Biochemist: The target is a cold shock domain-containing protein from Actinomycetes.

Target sequence: MADGNSTGRIDGVVEWFDAEQGWGALSSVETPGGCFVHFSAIATDGYRALAAGQRVRFVAEHLDFLQDGYSYRAVRVIPSELRGTQASSRNITSE

Starting minibinder: PSSFYKYFSKKELEIIYDILYKIFKELVGPEIPEDSDEFYLYFSRFFFGFLEILTSIKKKLLQ

In silico complex, binder last:
Amino acid sequence: MADGNSTGRIDGVVEWFDAEQGWGALSSVETPGGCFVHFSAIATDGYRALAAGQRVRFVAEHLDFLQDGYSYRAVRVIPSELRGTQASSRNITSE
Amino acid sequence: PSSFYKYFSKKELEIIYDILYKIFKELVGPEIPEDSDEFYLYFSRFFFGFLEILTSIKKKLLQ
Repeated sequence: MADGNSTGRIDGVVEWFDAEQGWGALSSVETPGGCFVHFSAIATDGYRALAAGQRVRFVAEHLDFLQDGYSYRAVRVIPSELRGTQASSRNITSE
Repeated sequence: PSSFYKYFSKKELEIIYDILYKIFKELVGPEIPEDSDEFYLYFSRFFFGFLEILTSIKKKLLQ
């Protein structure tokens, strides 16, 4: 069910994340001014933390108020699959 | 809305998260898949809404 105030899954980058407090900000062209992210939005089985510069896909909600100065708040953050570094190409071979 | 992280430690928030996640999953589990974006959209609203209430209570208790 789509919500009028939420995005679809968009690409972004972690601007910063305070692991002690468990929150930070994401950057995306789809979320002008940045996007608040709390550890509770991180879709992972393990420890919920992010690192600056990490690429993510995420869903954001446009808020009617400011969350610590941000108009967007992350709903779900999906860390990239195990890439280590950016992999820009892949080959698919038919079987 | 309040800066809840000023009134609760990360550990306390993790405890609250775990409790609310189990409650929310029980309430919506058959209807909304746990790995869907829809689940987290509504859970996000539930979680942060609850934190607003708890923060208000904590503020009153601390004066």

Structural biologist: Every structure and ranking here reflects a computed prediction, not an experimental measurement.

Biochemist: The first round makes G49→S in the binder. What happens?

Structural biologist: It ranks about the same, so the starting design remains the running best. Neither glycine nor serine makes a consistent target contact from this spot in helix 2.

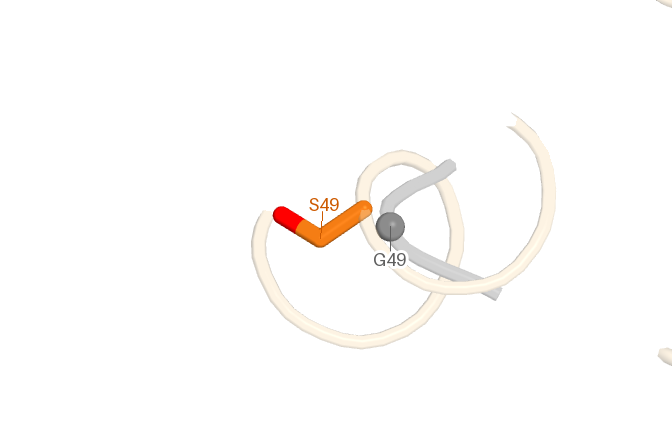
G49→S, with the old residue gray and the new one orange; target residues, blue in close-ups, are too distant to appear. Throughout, dashed lines are the polar contacts of just the one model drawn; some don't hold up in repeat predictions, and the text doesn't count them.

Biochemist: What about D37→P, also in helix 2?

Structural biologist: That ranks far worse and is dropped. The aspartate lies against target R9 and V59 and forms salt bridges with target R9 and R76. With proline, no reliable binding arrangement is predicted. Losing the negative charge is a plausible cause, and proline may also disturb the backbone.

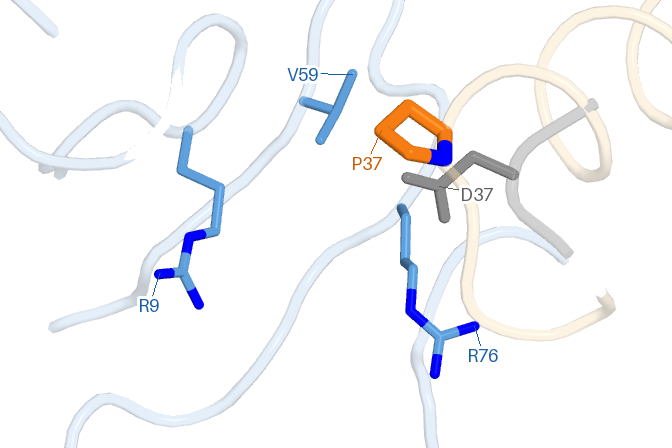
D37→P, shown with target R9, V59 and R76.

Biochemist: And L13→Q, in helix 1?

Structural biologist: It ranks better and becomes the running best. Leucine rests against target F39; glutamine keeps that contact and adds a hydrogen bond to target H38, which probably explains the gain. Elsewhere, binder L41 now meets target E61, while binder P1 and Y5 lose their packing against target F65 and D68, respectively.

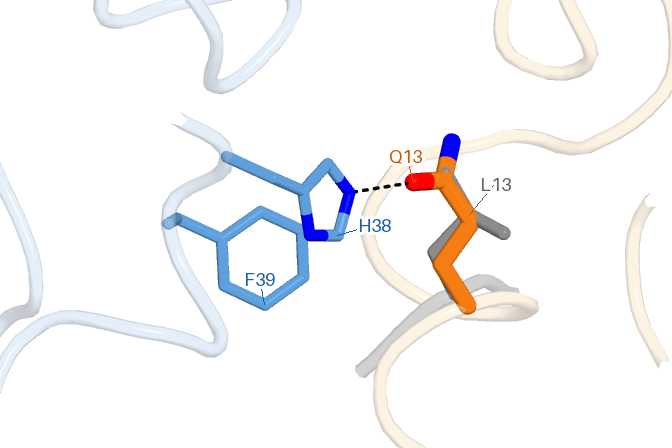
L13→Q beside target H38 and F39.

Biochemist: With Q13 in place, how does D37→W fare?

Structural biologist: Worse, so aspartate stays. Tryptophan leans on target S6 but gives up the contacts with target R9, V59 and R76, and binder F47 slips away from target S40. A bulky neutral ring seems a poor replacement for an acid facing arginines.

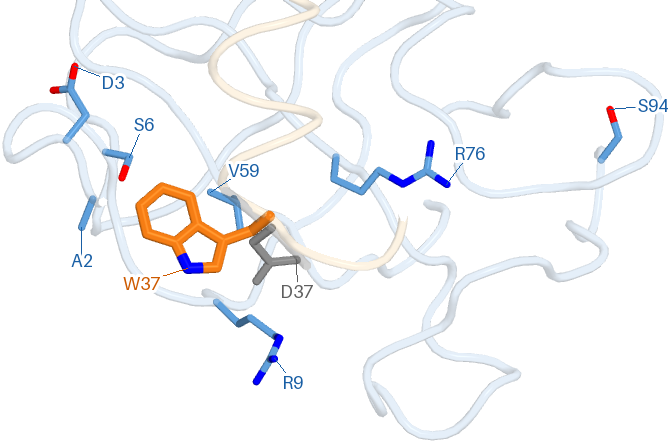
D37→W among target residues including S6, R9, V59 and R76.

Biochemist: What does G49→N do?

Structural biologist: The ranking hardly moves, and glycine is retained. Asparagine, like glycine, finds no lasting partner on the target. Binder Y5 regains its packing against target D68, without evident benefit.

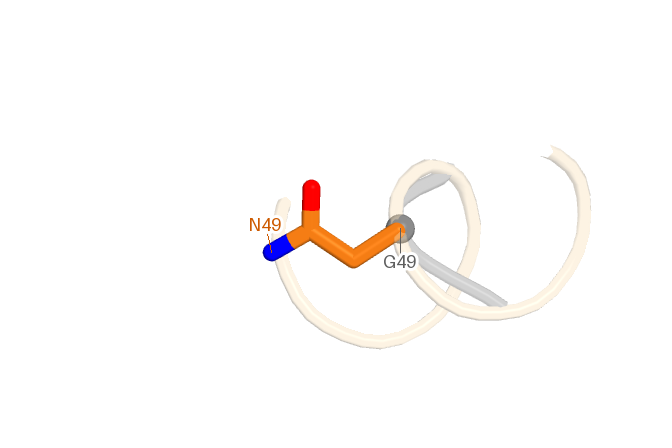
G49→N, with no target residue near enough to draw.

Biochemist: How about F47→S, in helix 2?

Structural biologist: It ranks level with the running best and is not kept. Phenylalanine sits against target H38 and S40, whereas serine holds no stable contact. Meanwhile binder Y5, Y17 and Y40 gain packing against target D68, H38 and V75, respectively, which may offset the loss.

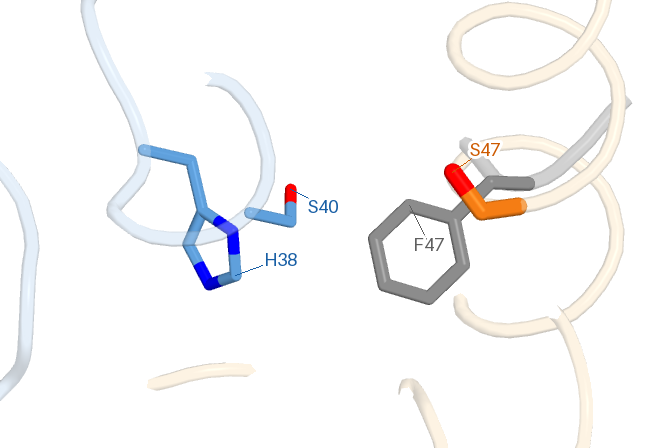
F47→S next to target H38 and S40.

Biochemist: And E38→A, in the same helix?

Structural biologist: There is no real change, so the binder keeps E38. Neither side chain engages the target consistently, which suggests that this acid, unlike its neighbour D37, contributes little to the interface.

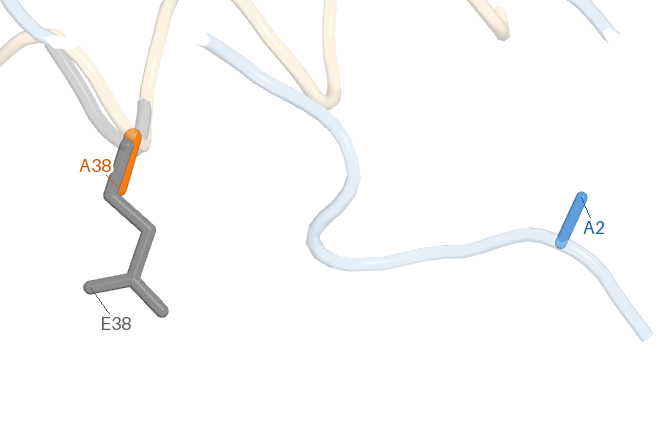
E38→A, shown with target A2.

Biochemist: What comes of S3→K, in the binder's opening loop?

Structural biologist: The design ranks better, and K3 is carried forward. Serine hydrogen-bonds to target D68 in the starting design but has no dependable contact in the running best. Lysine, longer and positively charged, forms a salt bridge with that aspartate, and binder Y5 settles against it again. The charge pairing is the likely benefit.

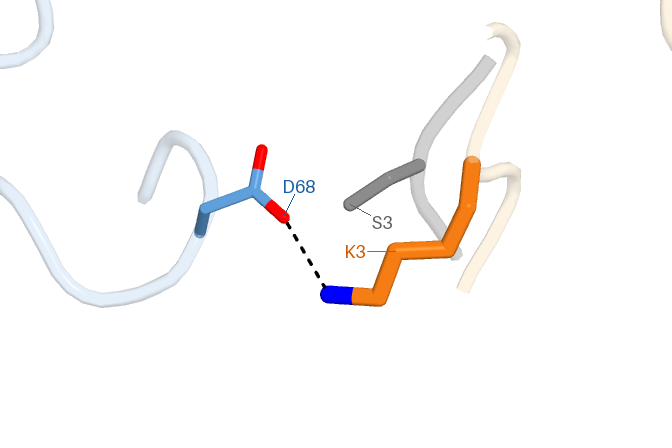
S3→K beside target D68.

Biochemist: The next round tries E38→S. Where does it land?

Structural biologist: About even, and it is set aside. Serine, like the glutamate it replaces, has no persistent target contact, so a small polar group appears to offer nothing extra here.

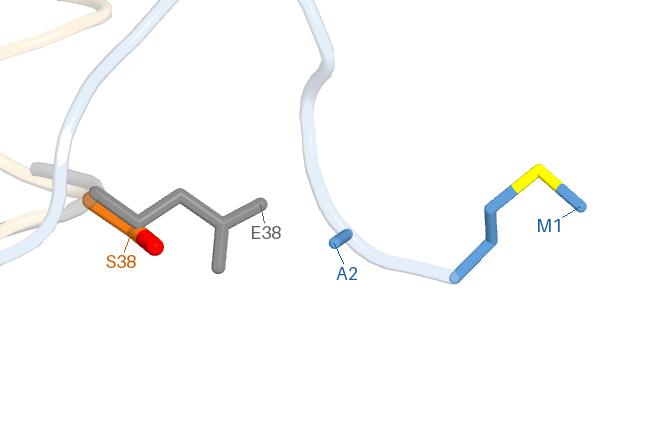
E38→S, shown with target M1 and A2.

Biochemist: What about K10→H, in helix 1?

Structural biologist: This ranks worse, so lysine stays. Both residues hydrogen-bond to the backbone of target A19 and touch target F39, but histidine loses the contact with target G22. Binder R45 also loses a salt bridge to target D3, while binder Y5 picks up target Q21. Lysine's long, flexible chain may fit this surface more easily than a ring.

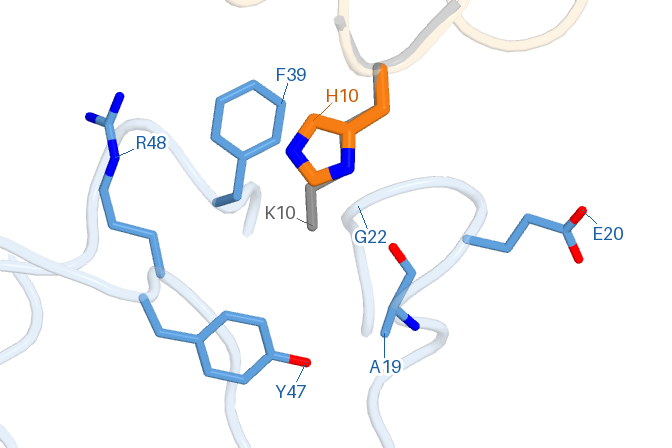
K10→H among target residues including A19, G22 and F39.

Biochemist: And Y17→E, further along that helix?

Structural biologist: It ranks better, giving a new running best. Tyrosine lies against target S40 and R48. Glutamate preserves the S40 contact and forms a salt bridge with R48, suggesting that an opposite charge suits this arginine more than an aromatic ring does.

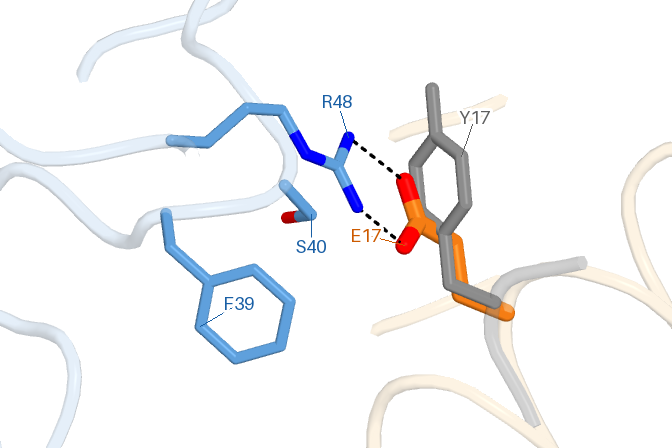
Y17→E with target F39, S40 and R48.

Biochemist: How does D37→K turn out?

Structural biologist: Far worse, and it is discarded. In the running best, aspartate touches target V59 and pairs with target R9. The lysine variant has no trustworthy predicted placement, so its contacts cannot be read, but repulsion from the nearby target arginines is a reasonable inference. All three replacements tried here remove the acid, and all rank lower.

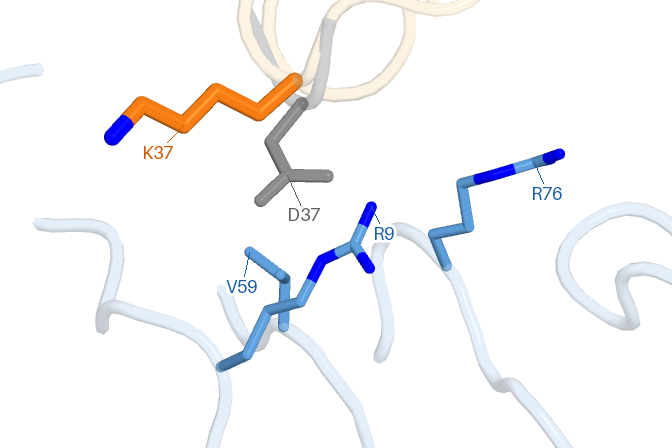
D37→K laid onto the earlier design's pose, with target R9, V59 and R76.

Biochemist: What happens with L41→F, in helix 2?

Structural biologist: The ranking is essentially unchanged, and leucine remains. Phenylalanine touches target S6, E61 and V75 just as leucine does, so the site seems to accept extra bulk without rewarding it.

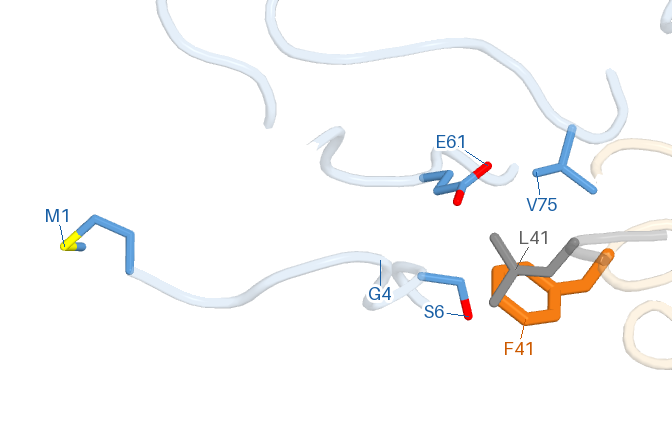
L41→F among target residues including S6, E61 and V75.

Biochemist: And L41→V?

Structural biologist: That also roughly ties and is not adopted. The shorter valine keeps target V75 but no longer reaches S6 or E61. Binder S44 gains a contact with target V75, while binder F48 loses one with target F36. Hydrophobic side chains of several sizes apparently serve here.

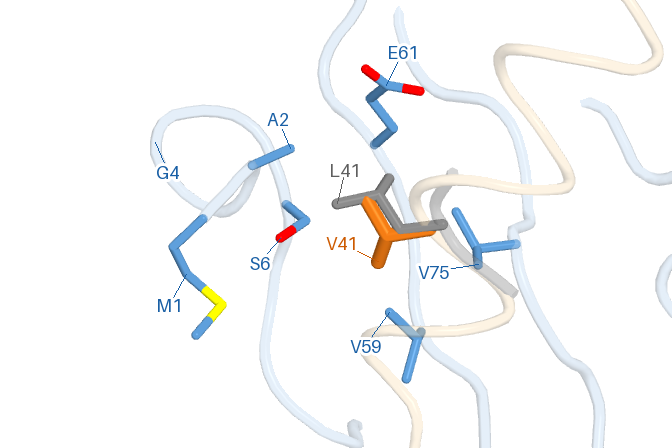
L41→V, with target S6, E61 and V75 among the residues drawn.

Biochemist: What does R45→K do, a turn further along?

Structural biologist: It ranks much the same, so arginine stays. Either residue lies against target E61 and forms a salt bridge with it. The two positive side chains look interchangeable in that role.

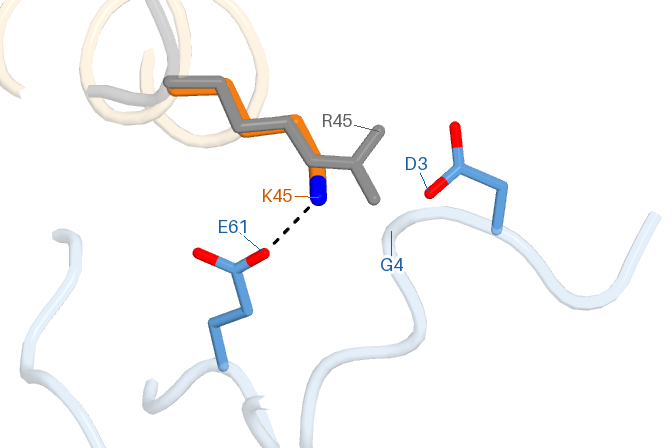
R45→K with target D3, G4 and E61.

Biochemist: And the substitution E14→K, in helix 1?

Structural biologist: The ranking holds about steady, and glutamate is retained. Both side chains rest against target F39. Lysine also puts a positive charge near target R48, which might be expected to hurt; the contacts do not explain why it is tolerated.

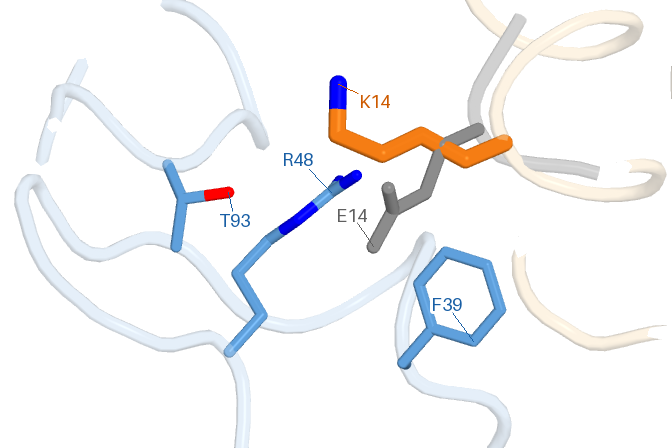
E14→K with target F39, R48 and T93.

Biochemist: Which design is best overall?

Structural biologist: The one carrying S3→K + L13→Q + Y17→E. It ranks far better than the start, and its interface is predicted with confidence.

Its sequence: PSKFYKYFSKKEQEIIEDILYKIFKELVGPEIPEDSDEFYLYFSRFFFGFLEILTSIKKKLLQ

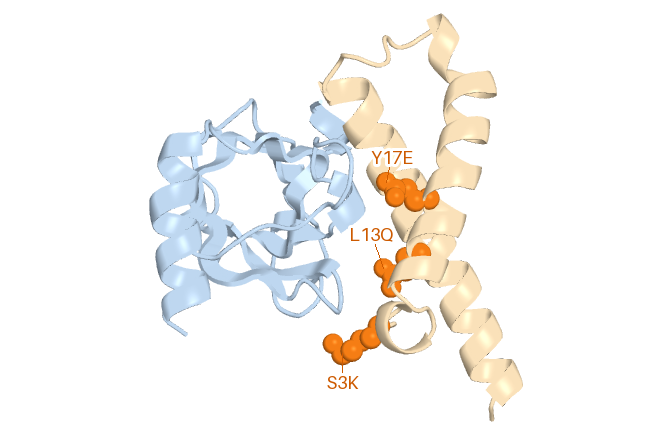
The whole final complex, with the target pale blue, the binder pale orange and the side chains that differ from the start as orange spheres.

Biochemist: So what does this target want from a binder?

Structural biologist: The predictions favor matched charges and hydrogen bonds around an aromatic patch. The binder does best with lysine at position 3 for target D68, glutamate at 17 for target R48, and aspartate at 37 for target R9. Glutamine at 13 hydrogen-bonds to target H38 while touching F39, and lysine at 10 spans target A19, G22 and F39. Position 45 takes arginine or lysine opposite target E61, and position 41 accepts leucine, phenylalanine or valine against target V75.

Binder F4, Y5 and F48 together cover target W23, F36 and H38, though no round tests their importance. The substitutions tried at binder positions 14, 38, 47 and 49 make little difference, so a visible contact is not always an essential one. The predictions argue against histidine at 10 and, above all, against giving up the acid at 37, especially for proline or lysine.